Student: The target is the RrmJ-type methyltransferase domain of Drosophila cap-specific mRNA (nucleoside-2'-O-)-methyltransferase 1.

Target: IFLNRAAVKMANIDSMCNFMFTNPRDPAGQTLVAPDELLYFTDMCAGPGGFSEYVLYRKSWEAKGFGFTLRGANDFKLEKFFAASPESFDTFYGVKEDGNIFDESNQDSLNEYIRMHTPQGVHFAMADGGFSVEGQKNIQEILSKQLYLCQFLTALKILRPNGSFVCKVFDLFTPFSVGLVYLMYKCFQQIAIIKPNSSRPANSERYLVCKYKR

Starting nanobody, numbered sequentially: EVQLVESGGGVVQPGGSLRLSCAASGFTFPPEYMYWYRQAAGIERELIASITIEGRTYYVDSVKGRFTISRDNSENTMYLQMNSLRAEDTGLYYCAALTWDRETENIFNIRFYWGQGTLVTVSS

Here is the predicted structure of the unmutated complex.
Amino acid sequence: IFLNRAAVKMANIDSMCNFMFTNPRDPAGQTLVAPDELLYFTDMCAGPGGFSEYVLYRKSWEAKGFGFTLRGANDFKLEKFFAASPESFDTFYGVKEDGNIFDESNQDSLNEYIRMHTPQGVHFAMADGGFSVEGQKNIQEILSKQLYLCQFLTALKILRPNGSFVCKVFDLFTPFSVGLVYLMYKCFQQIAIIKPNSSRPANSERYLVCKYKR
Amino acid sequence: EVQLVESGGGVVQPGGSLRLSCAASGFTFPPEYMYWYRQAAGIERELIASITIEGRTYYVDSVKGRFTISRDNSENTMYLQMNSLRAEDTGLYYCAALTWDRETENIFNIRFYWGQGTLVTVSS
């Protein structure tokens, strides 16, 4: 059983995408994970780490994750990961040691840290940032604008060619949100917008899924 | 073949009104989001209004209260009612759509489409 609803959401998303995150392939159908290579991923979500819990549950010792989020109450709760080995998931907080993704030096140091373990970059990255406040969608998008931009930029830095990205988004109303999705539409060969079955029915929550980074 | 075709542009005096239409054809499903963009001479295209398939709308401040976006999903047509027009509303008006087919096995079918634009000139 998973730690929280985020793990169930990621299980649903991966399944809907024919397991493109836990069994990634290139456009020709060849596995992206070389023989003897681990599945590498980055989790930029707010803690406690439900998306990462799903990935490690499914892949066990065959995956290595890099977690990046703010220190404190919203940090990863690794002691609660049901199936995780400590060696399978590193929390990294950047050169400033605060997990602040708005700081470009933290983004670059995360990329350097990842590239020491996997020079080609990670197979996929996940973001589940932003606030979900019922009835306040416009305010939520405004407050989250810089967060989305920094998470998307960081994903583009750390992903290998043909790597994948998944991120929570809300309605695509505003110039910023439409522009951001259009940017990703240009950076990946394919994109999808999906609503997992476990999402609360009344909100506009969607997941942008980007496949095959150019 | 997917097409977006705008119509209804023209010359109008300040304070006047125009109604733009965007006929959408070739889509398997009505587009999830439709947009009106505006481009004045020498300026980047700007989004001014958006509407979802369910009818929820957004407007930028410069047109809010003056422009009304609407759509008829059965006719695959979107409209922009422009009232109290000003000289600064002059420009090319583009219809755009973001669409996908949620009912197929291949969910990776998101596309952005643009119309050719229709000219609106507000002058006295």

Tutor: All the structures and outcomes here are computed predictions, untested by experiment.

Student: The binder's Phe108 lies against target Cys17, Met20, Gln190 to Ala192, Val209 and Lys211, while its Arg111 grazes target Tyr185. Do tyrosine in place of Phe108 and proline in place of Arg111 give better affinity than our reference, the starting design?

Tutor: No, far poorer predicted affinity, with no reliable bound arrangement. Proline may distort the binder's CDR3 loop, but the two effects can't be separated.

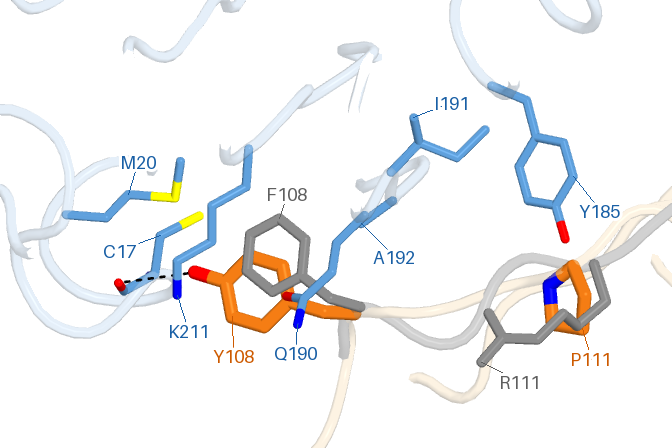
Tyr108 and Pro111 near target Cys17, Met20 and Tyr185, with old side chains gray, new ones orange and target residues blue. Each close-up shows one of several predicted models, with close polar atoms joined by dashes; the text follows the consensus of the predictions, so the two can differ.

Student: The binder's Thr52 touches target Phe173, and its Trp100 meets target Ile193. With serine in place of Thr52 and phenylalanine in place of Trp100, is it stronger or weaker?

Tutor: Weaker, as modelled. Both smaller residues keep their partners, but contacts elsewhere with target Pro175, Cys17 and Val181 disappear, which may explain the decline.

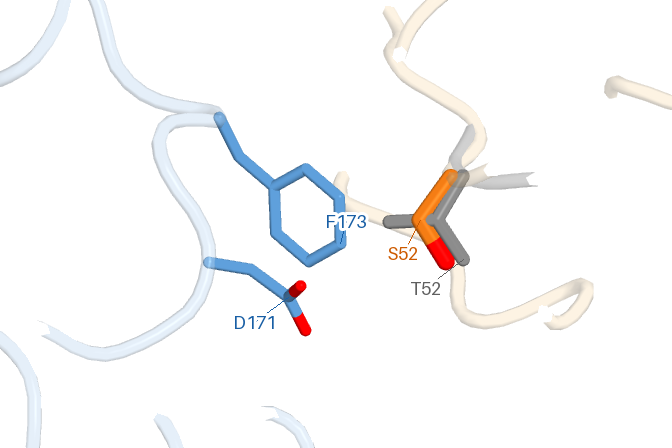
Serine in place of Thr52 near target Asp171 and Phe173, with the old binder overlaid on the new pose.

Student: The binder's Asn109 and Arg111 only brush target Ile191 and Tyr185, respectively. So if I introduce leucine in place of Asn109 and glycine in place of Arg111, does binding go down?

Tutor: Yes, predicted binding drops slightly. Leu109 reaches target Gln190 and Gly111 stays peripheral. Losing a hydrogen bond and a salt bridge to target Asp171 may outweigh the gains.

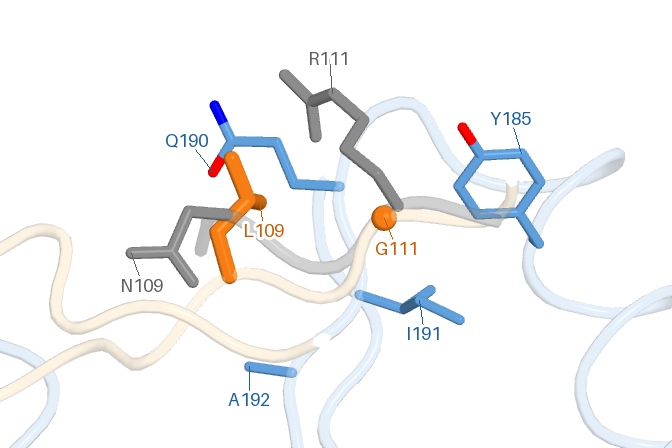
The Leu109 and Gly111 substitutions beside target Tyr185 and Gln190 to Ala192.

Student: The binder's Ser50 hydrogen-bonds to target Phe173's backbone, and its Arg56 pairs with target Asp171. Are proline in place of Ser50, asparagine in place of Arg56, and tyrosines in place of Phe108 and Asn109 an improvement or a regression?

Tutor: Neither; predicted binding is on par, so the reference stays. The binder shifts: Pro50 meets target Pro175, Asn56 disengages, Tyr108 bonds backbone to backbone with target Ile193, and Tyr109 touches target Gln190 and Ala192. These gains plausibly offset the lost polar bonds.

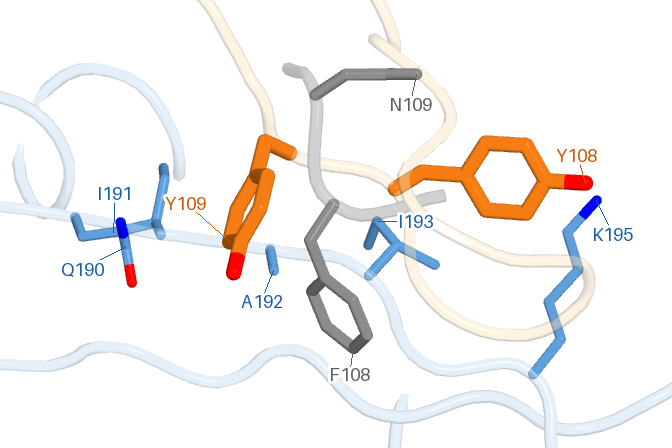
The Tyr108 and Tyr109 substitutions along target Gln190 to Ile193 and Lys195, with the old binder overlaid.

Student: Returning to the broadly engaged Phe108 and peripheral Arg111, can you tell me whether isoleucine in place of the first and phenylalanine in place of the second improve or worsen binding?

Tutor: They worsen predicted binding greatly. No dependable complex emerges, so contacts can't explain why.

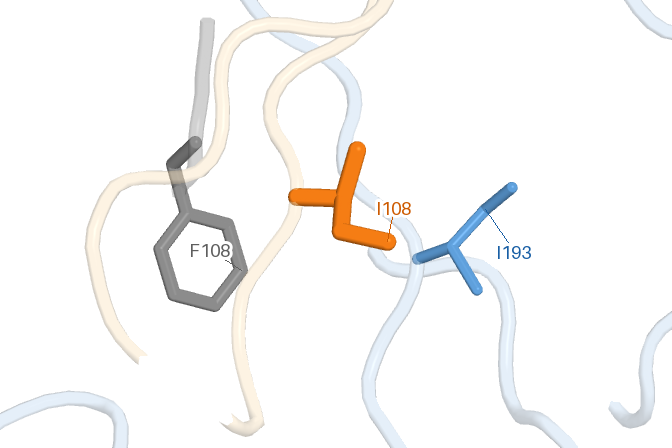
Isoleucine in place of Phe108 near target Ile193, with the old binder overlaid.

Student: The binder's Ile107 touches target Ala192, and its Ile110 lies along target Ile191 to Ile193. Do leucine in place of Ile107 and valine in place of Ile110 give better affinity?

Tutor: Yes, better predicted affinity, and this becomes the reference. Leu107 reaches target Met16 and Ile194. Val110 keeps the old contacts and adds a backbone hydrogen bond with target Ile191, suggesting that the pair seats the loop better against that strand.

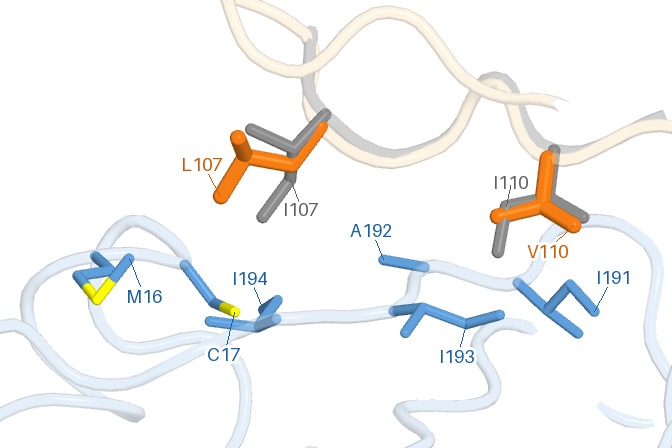
The Leu107 and Val110 substitutions against target Met16, Cys17 and Ile191 to Ile194.

Student: Now the binder's Phe29 has no lasting contact, Thr52 grazes target Phe173, and Trp100 and Phe108 keep their original partners. Is it stronger or weaker with serines in place of Phe29 and Thr52, leucine in place of Trp100 and tyrosine in place of Phe108?

Tutor: Stronger, by prediction, and all four carry forward. Ser29 stays uninvolved, Ser52 settles against target Phe173, and Leu100 retains target Ile193. Tyr108 touches target Lys195 and forms a backbone bond with target Ile193, while binder Asn106 forms one with Lys195. Longer backbone pairing probably helps, though no single substitution can take the credit.

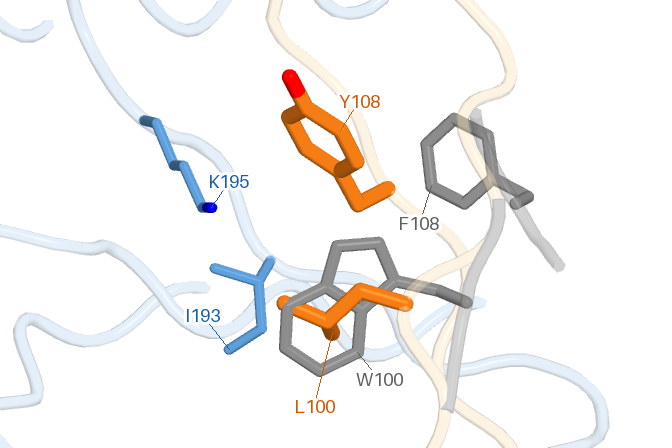
The Tyr108 and Leu100 substitutions beside target Ile193 and Lys195, with the old binder overlaid.

Student: The binder's Tyr35 hydrogen-bonds to target Leu172's backbone and touches target Val178; its Thr104 skims target Met16. If I introduce phenylalanine in place of Tyr35 and tryptophan in place of Thr104, does binding go down?

Tutor: Yes, predicted binding drops sharply. Trp104 still only skims Met16. Phe35 keeps Val178 but lacks the bonding hydroxyl, and binder Ser50 loses its bond to target Phe173. Both losses probably loosen the hold on that loop.

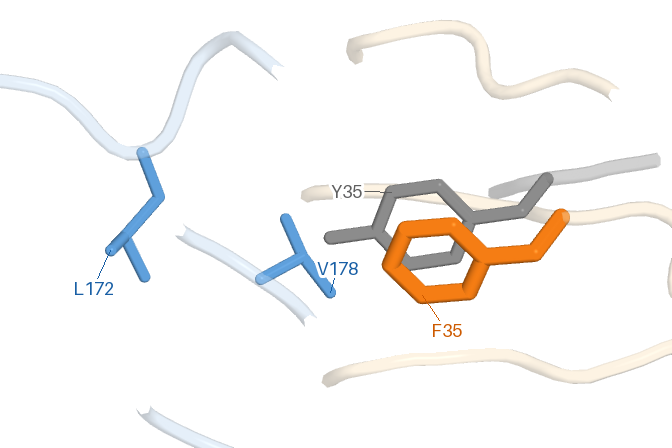
Phenylalanine in place of Tyr35 beside target Leu172 and Val178.

Student: The reference's Ser50 bonds to target Phe173, and its Leu107 touches target Ala192 and Ile194. Are tryptophan in place of Ser50 and glutamine in place of Leu107 an improvement or a regression?

Tutor: A large predicted regression, with no convincing placement of the binder. Tryptophan may crowd the target loop, or polar glutamine may suit the nonpolar strand surface poorly.

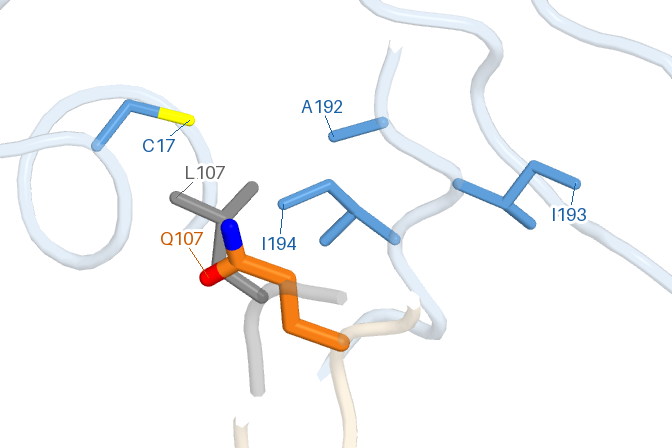
Glutamine in place of Leu107 near target Cys17 and Ala192 to Ile194.

Student: The binder's Tyr33 touches target Leu172 and Phe173 and hydrogen-bonds to target Arg206; Arg111 still grazes target Tyr185. Do valine in place of Tyr33 and tyrosine in place of Arg111 improve or worsen binding?

Tutor: They improve predicted binding slightly, and both join the reference. Val33 keeps only Phe173, while Tyr111 brushes target Tyr185 and Gln190. The contacts don't explain the gain.

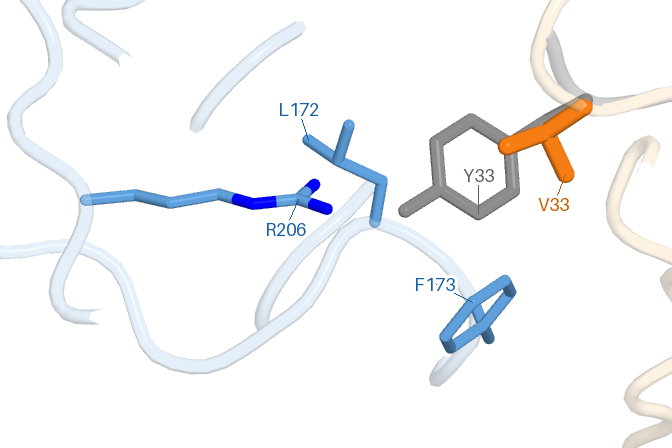
Valine in place of Tyr33 near target Leu172, Phe173 and Arg206.

Student: The binder's Ser52 rests against target Phe173, and its Asn109 now hydrogen-bonds to target Gln190. Do methionine in place of Ser52 and alanine in place of Asn109 give better affinity?

Tutor: No, poorer computed affinity. Met52 keeps Phe173, but Ala109 loses the Gln190 bond, and binder Tyr35 loses its bond to target Leu172. Those missing bonds are a plausible cause.

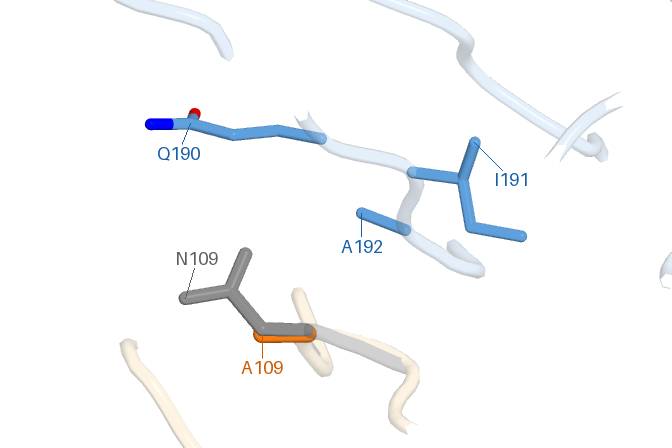
Alanine in place of Asn109 beside target Gln190 to Ala192.

Student: The binder's Glu32 just reaches target Lys195, and its Tyr58 covers target Thr174 and Pro175. Is it stronger or weaker with glutamine in place of Glu32 and phenylalanine in place of Tyr58?

Tutor: Neither; it is modelled about on par, and the reference stands. Gln32 makes no lasting contact, while Phe58 keeps both partners and adds target Phe173, suggesting the hydroxyl is dispensable here.

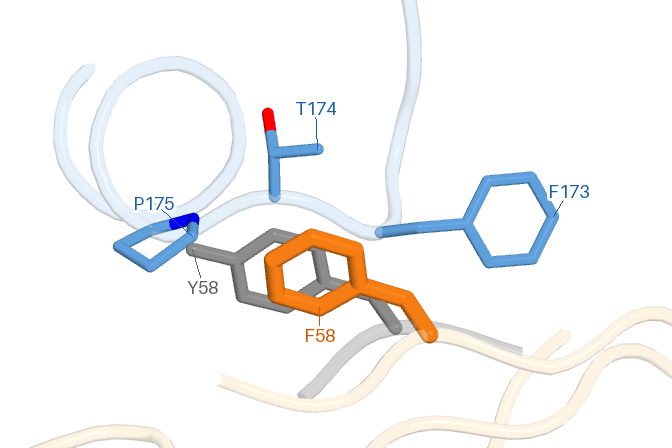
Phenylalanine in place of Tyr58 against target Phe173 to Pro175.

Student: The binder's Leu107 touches target Ala192, and its Tyr108 engages target Ile193 and Lys195. So with isoleucine in place of Leu107 and phenylalanine in place of Tyr108, does binding go down?

Tutor: Yes, restoring these starting residues lowers predicted binding. Ile107 moves to target Met16, Cys17 and Ile194. Phe108 keeps the backbone bond but loses Lys195, so the pair may fit the strand less well.

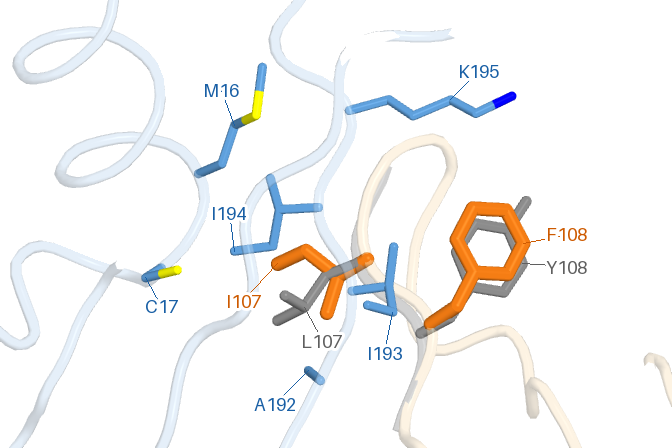
The Ile107 and Phe108 substitutions near target Met16, Cys17 and Ala192 to Lys195.

Student: The binder's Asn106 touches target Met16 and bonds to target Lys195's backbone through both backbone and side chain; Tyr58 still covers target Thr174 and Pro175. Are glutamate in place of Tyr58 and tyrosine in place of Asn106 an improvement or a regression?

Tutor: A predicted regression. Tyr106 adds target Pro196 but loses the side-chain bond, and Glu58 puts a charge against the largely nonpolar target stretch from Phe173 to Pro175. Either could be costly.

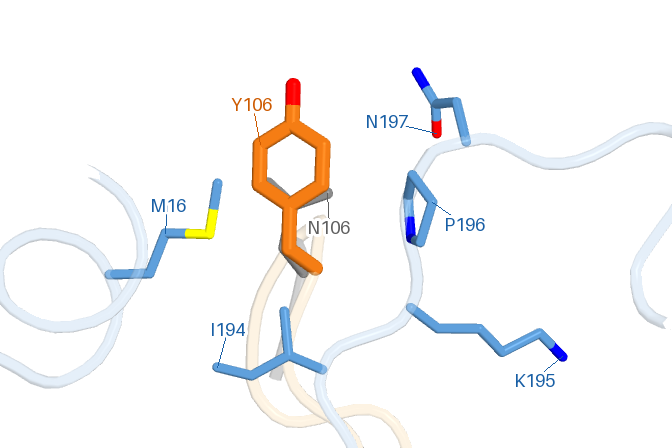
Tyrosine in place of Asn106 near target Met16 and Ile194 to Asn197.

Student: With the binder's Tyr35 bonded to target Leu172 and its Ser52 against target Phe173, do phenylalanine in place of Tyr35 and leucine in place of Ser52 improve or worsen binding?

Tutor: They worsen it in the prediction. Phe35 touches target Val178 and Leu52 keeps Phe173, but the hydrogen bonds from binder positions 35 and 50 vanish again. That suggests Tyr35's hydroxyl matters, though it is never removed alone.

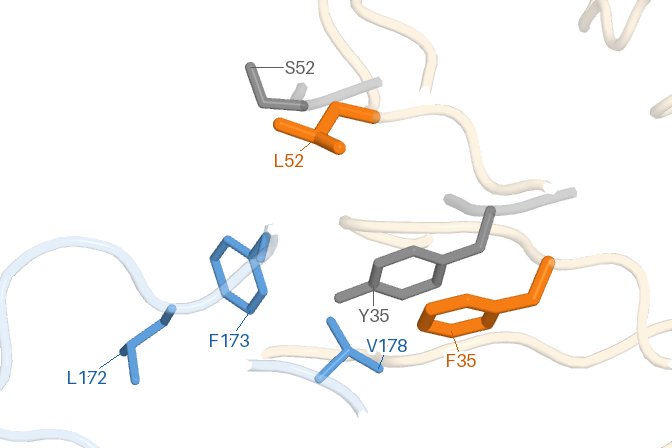
The Phe35 and Leu52 substitutions beside target Leu172, Phe173 and Val178.

Student: Which design comes out best?

Tutor: The reference from the step introducing Val33 and Tyr111, which also carries Ser29, Ser52, Leu100, Leu107, Tyr108 and Val110. It is predicted to bind far better than the start, with a confidently modelled interface.

Final sequence: EVQLVESGGGVVQPGGSLRLSCAASGFTSPPEVMYWYRQAAGIERELIASISIEGRTYYVDSVKGRFTISRDNSENTMYLQMNSLRAEDTGLYYCAALTLDRETENLYNVYFYWGQGTLVTVSS

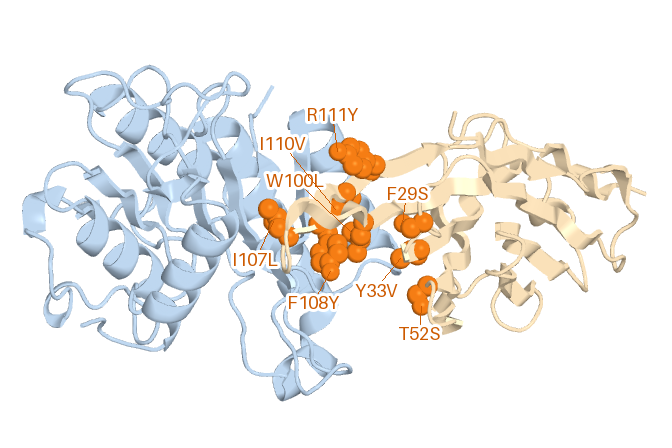
The final complex, with the target pale blue, the binder pale orange and substituted side chains as orange spheres.

Student: So what does this target want from a binder?

Tutor: The predictions favor backbone pairing along target Ile191, Ile193 and Lys195, supplied by binder Val110, Tyr108 and Asn106. Around it, they favor aliphatic side chains at binder positions 100, 107 and 110, hydrogen-bonding asparagines at 106 and 109, and the retained Phe112 and Trp114 rings against the target helix bearing Tyr182.

At the target's Leu172 to Pro175 loop, they favor hydroxyls on binder Tyr35 and Ser50, small residues at 33 and 52, and an aromatic ring at 58. They argue against bulk at 50 or 52, negative charge at 58, and sacrificing hydrogen bonds to the target's backbone for extra nonpolar contact. Since every step combines substitutions, each positional preference remains an inference.